A minibinder against an anti-sigma factor antagonist

The site on this anti-sigma factor antagonist from Bacillales posed a problem of mixed chemistry. Its helices offered leucine, valine and glycine, a surface suited to nonpolar packing, but lysines and carboxylates lay close by. A binder had to cover the greasy atoms without stripping water from charges that it could not pair. Every structure and effect on binding described here was a prediction model's presumably reasonable guess, and none was measured.

The target sequence was: MNLDVKTETLANEMKMFVSGEIDTYTAPQLKEALMPLAGKPGATVTVDLGGVDYIDSTGLGIFVGALKAADQNNGTLRLVSLNERVQRLFSITGLDEVIDIEERRESAGK

The starting minibinder, 78 residues long, was: QRLRRWRRRGVTIVEMRLRVPAENGRPIEAVVYGILPANGSVVFFFEVDSEDDDAELSDEARRAIREARDDVRDELRQ

The two are predicted to dock like this:
């Protein structure tokens, strides 16, 4: 089990910190933590991916599902602190057009 | 096979849920997503939802997912 997830809640703002690898083996853990937050009406969910070095298509699918849940509940989903490799994956897939993504400031250099 | 679609920020997203066989022959759930960005080409990815952490997709399952991708693309282009 190579995924760590921590959540902080302040009023309607929820921040989740994820580190490790997001793949078929760890995706259920991520989904179980994220979907209840994304499903809360009007909630602002920020997922910090600063510790994530790898994500596959299953992981991308989880974020699409969370986006759908947030959209249906009039909330928001943001992904922040992506390294250059992970950010490029979201850019190539076009997910950065539908999910709010904030790049890590230094990722543009590499 | 069930197609669903929704739109966000002018981008259409289509999903298709299907059951596909794992290597061990047990069925697992898969979801194929297609996204048509405002400025670009259709992009596909899929997620697998399995009770068995060791479940691997069979060749039949990979073929079914590829066919579902074609269906998702056709739906996005309508």
């Amino acid at each position: 089990m190579n995924l760590d997830v921590k959540t902080e809640t302040l009023a309607n703002e929820m921040k989740m910190f994820v580190s490790g690898e997001i793949d078929t083996y760890t995706a259920p853990q991520l989904k179980e933590a994220l979907m209840p937050l994304a499903g809360k009406p009007g909630a602002t969910v920020t997922v910090d991916l600063g510790g994530v070095d790898y994500i596959d298509s299953t992981g991308l699918g989880i974020f699409v599902g969370a986006l759908k849940a947030a959209d249906q509940n009039n909330g928001t989903l943001r992904l922040v602190s992506l390294n250059e490799r992970v950010q490029r994956l979201f850019s190539i897939t076009g997910l950065d057009e539908v999910i709010d993504i904030e790049e890590r400031r230094e990722s543009a250099g590499k | 096979q069930r197609l669903r679609r929704w739109r966000r920020r002018g981008v259409t997203i289509v999903e298709m849920r299907l059951r596909v066989p794992a290597e061990n022959g047990r069925p697992i759930e898969a979801v194929v997503y297609g996204i048509l960005p405002a400025n670009g080409s259709v992009v596909f990815f899929f997620e697998v939802d399995s009770e068995d952490d060791d479940a691997e997709l069979s060749d039949e399952a990979r073929r079914a997912i590829r066919e579902a991708r074609d269906d998702v693309r056709d739906e996005l282009r309508q």

The binder met the target with four strands and their loops. Its Tyr33, Ile35 and Phe45 together covered the target's Leu60, Gly61, Val64 and Leu95, while its Arg8, Arg9 and Glu15 formed salt bridges with the target's Asp71, Asp100 and Lys68, respectively. A script chose the mutations, and each variant was built from and compared with the best design so far, the incumbent.

The first variant combined Arg9Ile, in a binder loop, with Glu15Val, on the second strand. The old residues had paired with the target's Asp100 and Lys68. The change was predicted to weaken binding, and the starting design stayed. The variant could not be placed reliably on the target. Nonpolar side chains cannot replace either salt bridge, which was a plausible cause, although the two losses could not be separated.

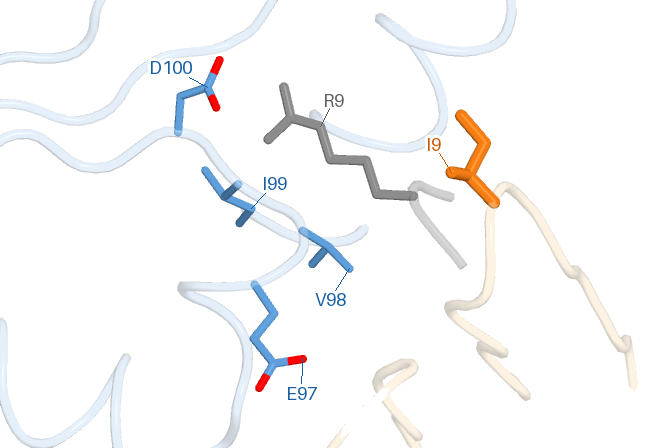
Arg9Ile is shown with the variant laid onto the earlier design's pose, the old side chain in gray, the new one in orange and the target's Glu97 to Asp100 in blue. The close-ups each come from a single predicted structure, whose polar contacts are dashed; a bond that most other predictions lack is treated as absent in the text.

Arg9Lys and Glu15Leu altered the same partners of the target's Asp100 and Lys68. This pair was also predicted to weaken binding and was dropped, again without a dependable pose. Because lysine preserves a positive charge, suspicion fell mainly on the loss of the binder's glutamate.

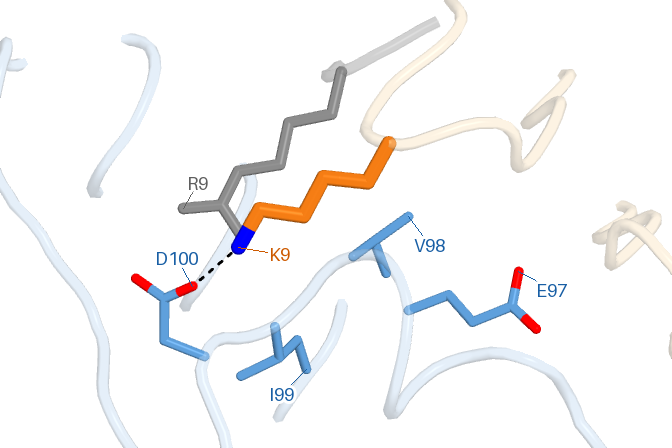
Arg9Lys is shown beside the target's Glu97, Val98, Ile99 and Asp100.

Phe46Leu changed a fourth-strand residue whose backbone was hydrogen-bonded to the target's Ser57. The mutation was predicted to strengthen binding, and the variant became the incumbent. Leu46 kept that bond and added one from its backbone to the backbone of the target's Thr58. The smaller side chain may have let the strand settle more closely against the helix.

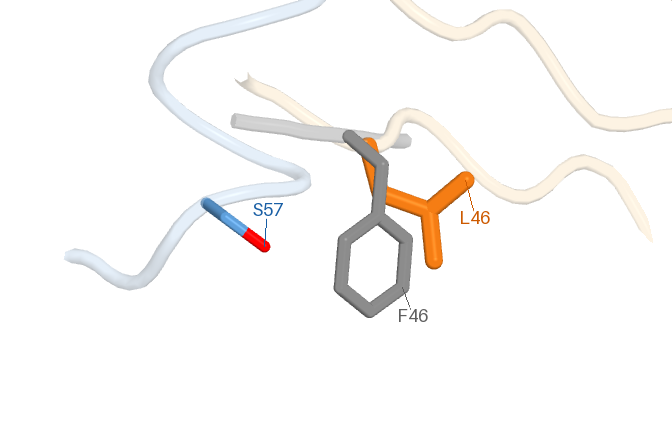
Phe46Leu is shown with the target's Ser57.

Arg9Gly came with Ile35Val, on the third strand. Arg9 had bridged to the target's Asp100, whereas Ile35, in the incumbent's model, only grazed the target's Thr93 and Gly94. Predicted binding weakened, and neither mutation was kept. No trustworthy pose emerged, but glycine removes the charge and makes a loop more flexible, and either effect could have been costly.

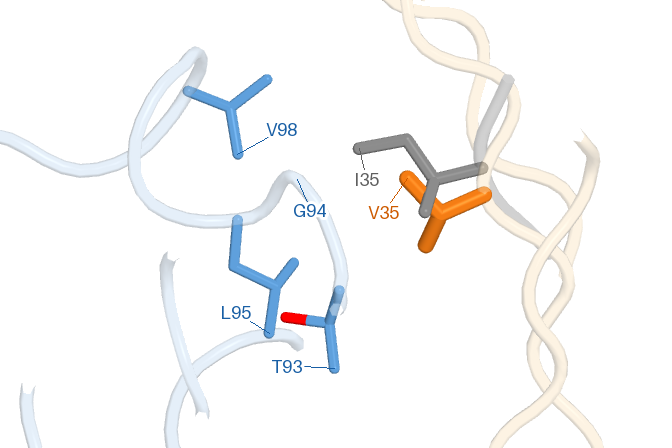
Ile35Val is shown among the target's Thr93, Gly94, Leu95 and Val98.

Arg9Gly was then paired with Tyr33Val, changing both the partner of the target's Asp100 and a third-strand ring that lay against the target's Gly61 and Val64. This variant was predicted to weaken binding greatly and was discarded. Its placement was uncertain. Since the preceding variant shared Arg9Gly, the larger penalty pointed toward position 33, where valine was probably too short to reach the helix.

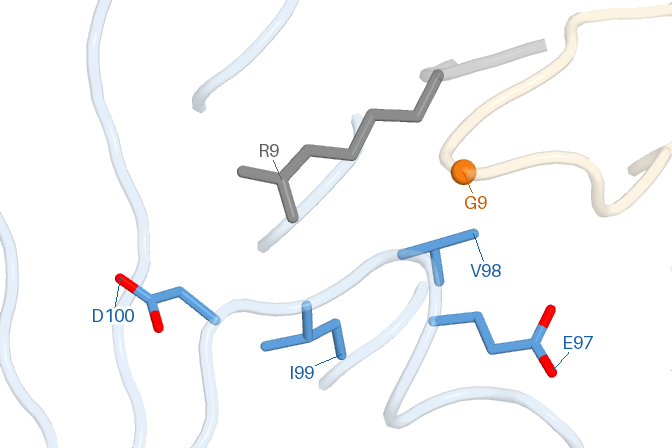
Arg9Gly is shown near the target's Glu97, Val98, Ile99 and Asp100.

Pro37Asp and Asn39Arg affected the third strand and the loop after it. The proline had rested on the target's Gly94, and the asparagine had brushed the target's Glu97. Together they were predicted to weaken binding, so the incumbent stood. Neither new residue held a steady contact, and the binder's Ala38 lost its backbone hydrogen bond to Glu97. Repulsion between the new aspartate and that glutamate may have displaced the loop.

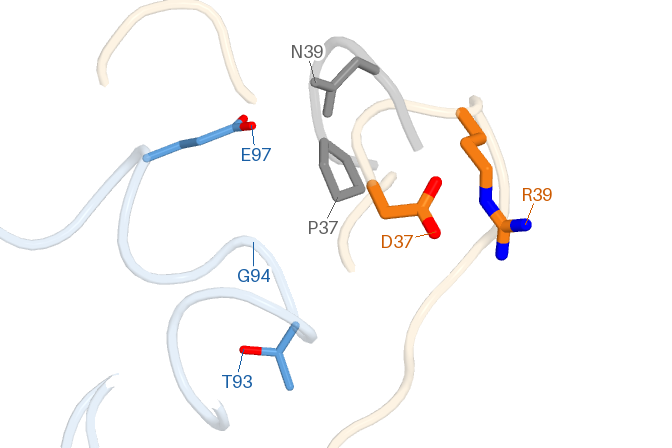
Pro37Asp and Asn39Arg are shown with the target's Thr93, Gly94 and Glu97.

Arg9Lys returned alongside Val48Thr, on the fourth strand. Arg9 had paired with the target's Asp100, and Val48 had made only glancing contact with the target's Thr58. Predicted binding was essentially unchanged, and the variant was not adopted. Lys9 retained the salt bridge and leaned on the target's Val98, and the backbone of Thr48 bonded to Thr58, but the binder's Asp49 lost its bridge to the target's Lys31. Lysine thus seemed acceptable at position 9, further implicating Glu15Leu in the second variant.

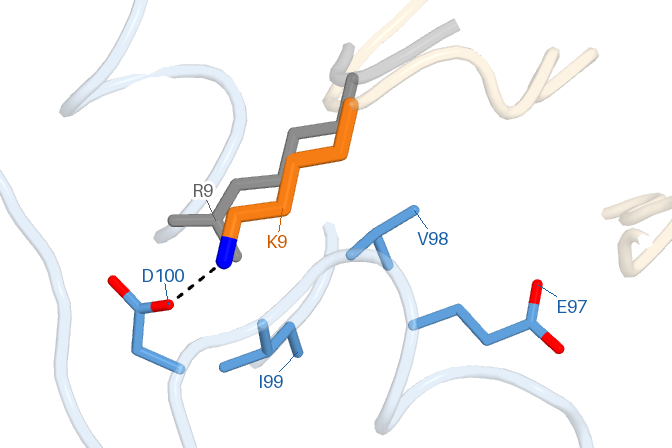
Arg9Lys is shown against the target's stretch from Glu97 to Asp100.

Tyr33Arg and Leu46Lys replaced the ring over the target's Gly61 and Val64 and the residue whose backbone bonded to the target's Ser57 and Thr58. Binding was predicted to stay about the same, and the incumbent remained. Arg33 still lay against Val64 and donated a hydrogen bond to the Gly61 backbone, and the binder's Phe45 gained contact with Gly61. Lys46 merely skimmed Thr58. Gains may have offset losses, with arginine apparently supplying the reach that valine had lacked.

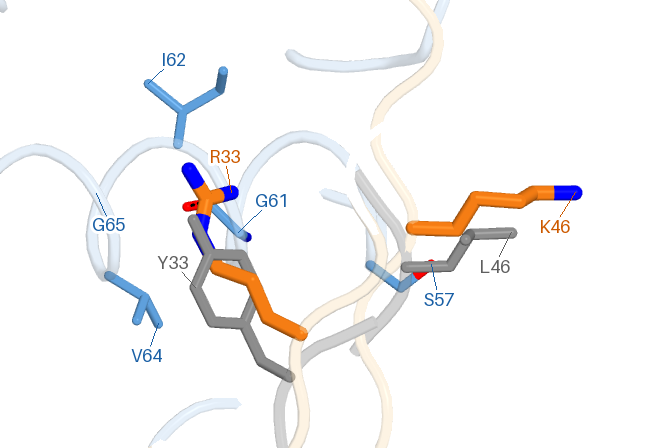
Tyr33Arg and Leu46Lys are shown with the target's Ser57, Gly61, Ile62, Val64 and Gly65.

Pro37Arg, on its own, replaced the proline that sat on the target's Gly94. It was predicted to strengthen binding greatly and was carried forward. Arg37 preserved the Gly94 contact, formed a salt bridge with the target's Glu97 and hydrogen-bonded to the backbone of the target's Ser91. Arginine probably suited this spot because its aliphatic stem can pack while its guanidinium group serves both a carboxylate and a carbonyl. The aspartate tried earlier had offered less length and the opposite charge.

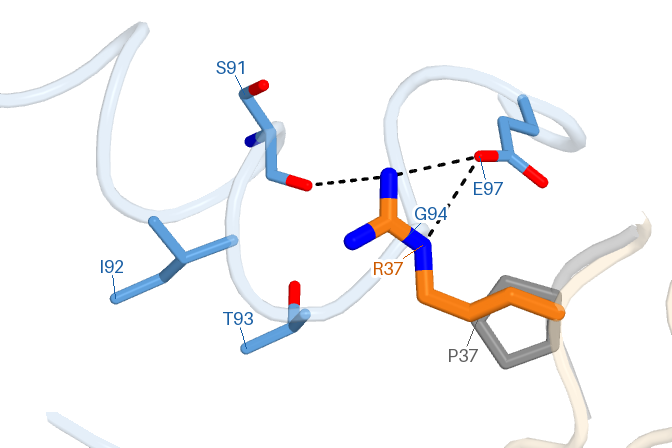
Pro37Arg is shown with the target's Ser91, Ile92, Thr93, Gly94 and Glu97.

Val11Asn and Phe45Ser put polar groups on the second and fourth strands. Val11 had packed against the target's Glu97 and Val98, and Phe45 against the target's Ser57, Leu60 and Leu95. The prediction was for much weaker binding, and the pair was rejected. No reliable complex was obtained. Loss of nonpolar packing was the likely cause, though the share of each mutation was unknown.

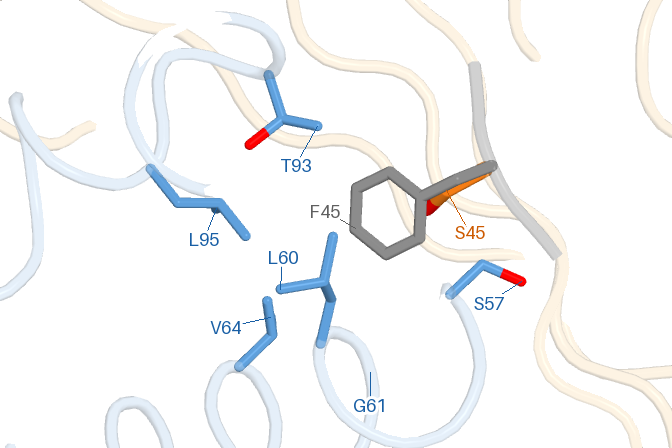
Phe45Ser, with the variant laid onto the earlier design's pose, is shown among the target's Ser57, Leu60, Gly61, Val64, Thr93 and Leu95.

Ile35Val was next made alone, trimming a side chain that lightly touched the target's Thr93 and Leu95. It left predicted binding much as it was and was not retained. Valine made the same faint contacts, while the binder's Phe45 gained packing on Thr93 and its Asp49 lost the bridge to the target's Lys31. This tolerance suggested that Arg9Gly had caused the penalty when the two came together, although the incumbent had since changed.

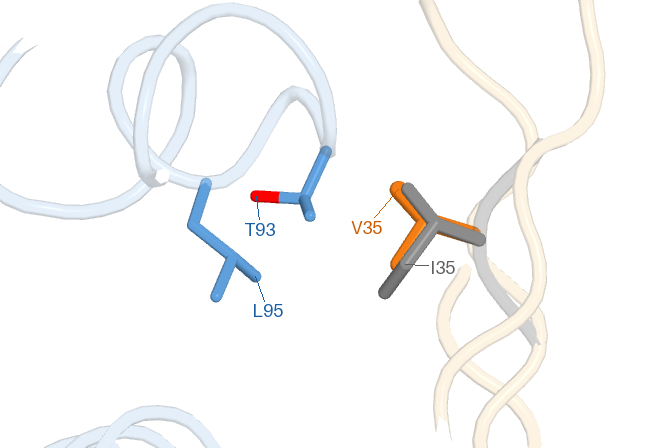
Ile35Val is shown beside the target's Thr93 and Leu95.

Ser50Ala and Asp53Arg both fell at loop positions of the binder. Ser50 had no consistent partner, and Asp53 lay against the target's Tyr25. The pair was predicted to strengthen binding and entered the incumbent. Ala50 still had no consistent partner, and Arg53 lay against the same tyrosine, so the contacts did not explain the gain. A cation can interact favorably with an aromatic ring, but that remained a conjecture, and neither mutation was tested alone.

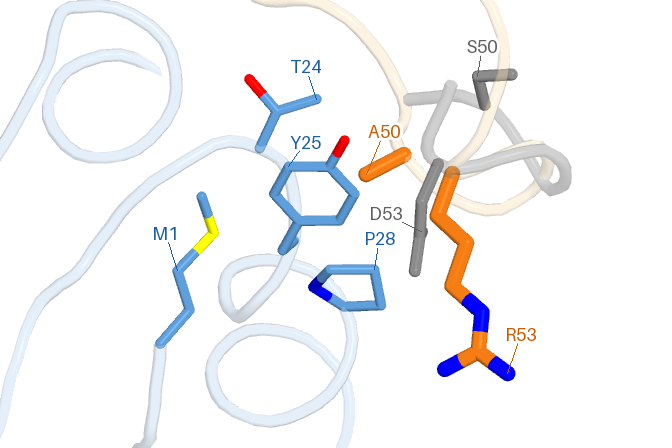
Asp53Arg and Ser50Ala are shown with the target's Met1, Thr24, Tyr25 and Pro28.

Arg37Ser exchanged the arginine that engaged the target's Ser91, Gly94 and Glu97 for a small polar residue. It was predicted to weaken binding sharply, and arginine stayed. Ser37 made only marginal contact with Glu97. The salt bridge, hydrogen bond and packing had disappeared together, supporting the inference that this position rewarded length and positive charge.

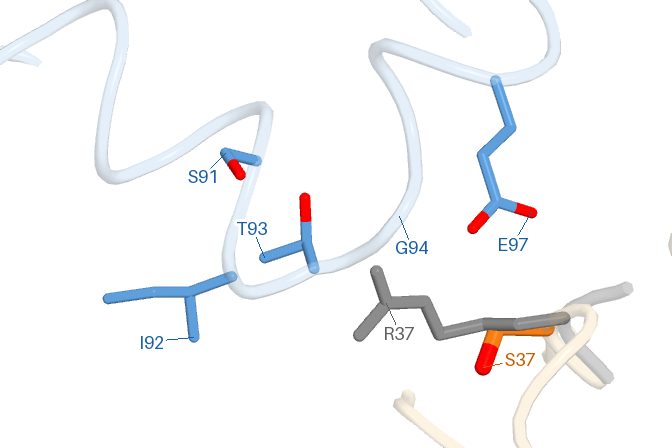
Arg37Ser is shown with the target's Ser91 to Gly94 and Glu97.

Arg4Glu, on the first strand, was combined with Ala38Arg, in a loop. Arg4 had just reached the target's Lys68, and the backbone of Ala38 had bonded to the target's Glu97. This variant was predicted to strengthen binding and replaced the incumbent. Glu4 formed a salt bridge with Lys68, turning a meeting of like charges into an attraction. Arg38 kept its backbone bond, added a hydrogen bond to the Glu97 backbone and packed against that residue. Either mutation, or both, could have supplied the gain.

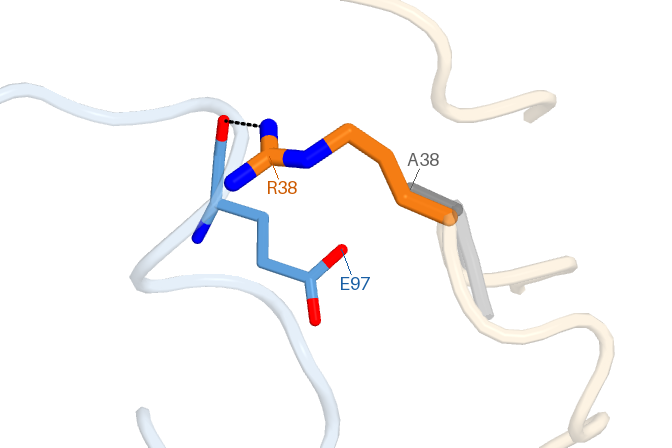
Ala38Arg is shown next to the target's Glu97.

Val11Asp changed the second-strand valine that nestled against the target's Glu97 and Val98. A large weakening of binding was predicted, and valine was retained. Asp11 scarcely met either residue. The binder's Arg8 also lost its packing on Val98, and its Arg38 lost its hydrogen bonds to Glu97, which new contacts by its Trp6, Arg37 and Phe45 evidently did not offset. A carboxylate was probably ill suited to a place between a nonpolar side chain and another acid.

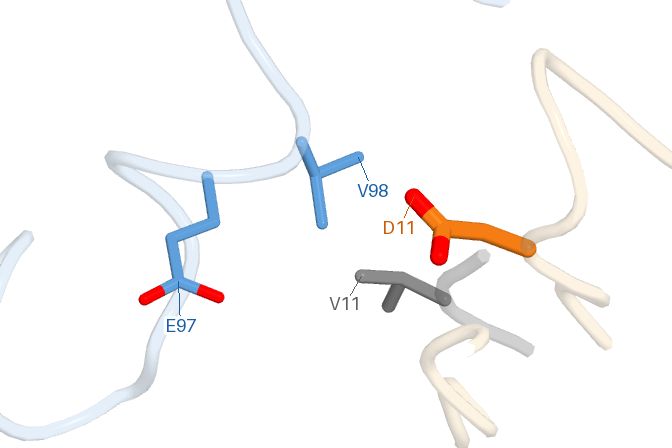
Val11Asp is shown with the target's Glu97 and Val98.

Phe45Asp replaced the ring that covered the target's Ser57, Leu60 and Leu95. The mutation was predicted to weaken binding severely and was set aside. Asp45 touched only Ser57, and the binder's Glu47 and Val48 lost their contacts with the target's Thr58. Like the serine tried earlier, aspartate presumably lacked the size and nonpolar surface needed to cover the leucines.

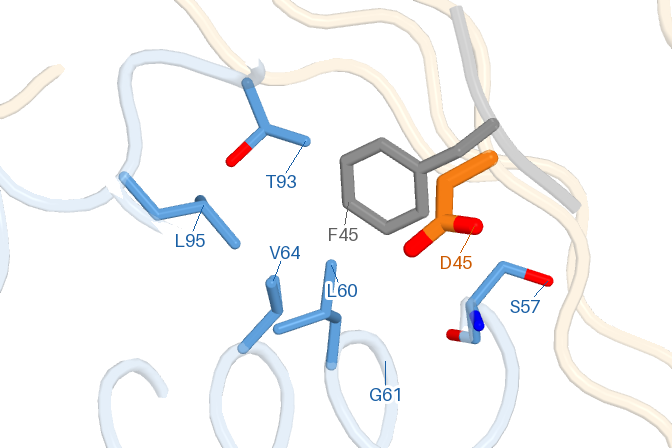
Phe45Asp is shown among the target's Ser57, Leu60, Gly61, Val64, Thr93 and Leu95.

Glu15Trp put an aromatic side chain in place of the glutamate paired with the target's Lys68. Binding was predicted to weaken greatly, and the incumbent held. Trp15 hardly engaged the lysine, although the binder's Trp6 gained contact with the target's Asp71, and its Ala50 with the target's Thr24. This single mutation agreed with the valine and leucine variants in suggesting that hydrophobic bulk could not substitute for negative charge here.

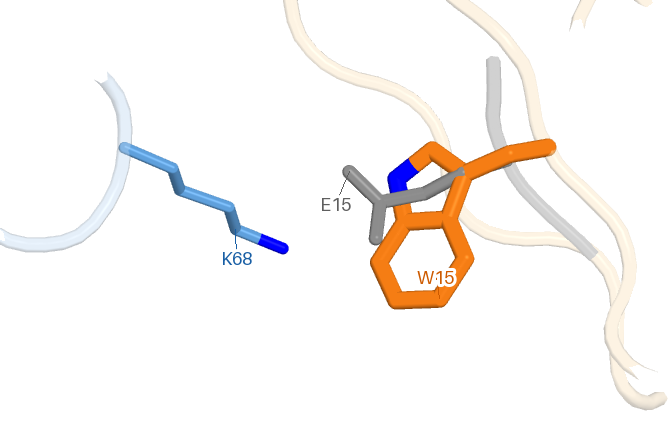
Glu15Trp is shown beside the target's Lys68.

The best design overall carried Arg4Glu, Pro37Arg, Ala38Arg, Phe46Leu, Ser50Ala and Asp53Arg. It was predicted to bind far more strongly than the starting design, and its interface was modelled with confidence.

Its sequence was: QRLERWRRRGVTIVEMRLRVPAENGRPIEAVVYGILRRNGSVVFFLEVDAEDRDAELSDEARRAIREARDDVRDELRQ

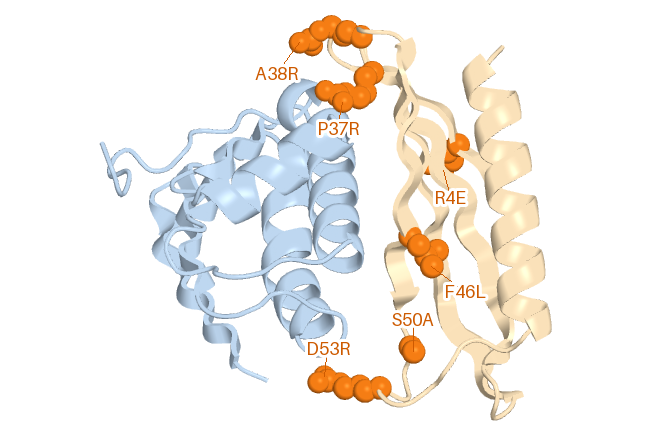
The whole final complex is shown with the target in pale blue, the binder in pale orange and the side chains that differ from the start as orange spheres.

The predictions favored a nonpolar center, with the binder's Phe45 over the target's Leu60 and Leu95 and its Val11 against the target's Val98. Binder position 33 appeared to need a side chain long enough to reach the target's Gly61 and Val64, whereas position 35 accepted isoleucine or valine. Leucine was preferred to phenylalanine at binder position 46, on a strand whose backbone bonded to the target's Ser57 and Thr58.

Around that center, the predictions favored complementary charges: acids at binder position 15 and perhaps 4 for the target's Lys68, arginine at 37 and perhaps 38 for the target's Glu97, and arginine or lysine at 9 for the target's Asp100. They disfavored small polar or acidic residues at binder positions 11 and 45, serine and probably aspartate at 37, and the exchange of the salt bridge at 15, and probably that at 9, for an uncharged residue.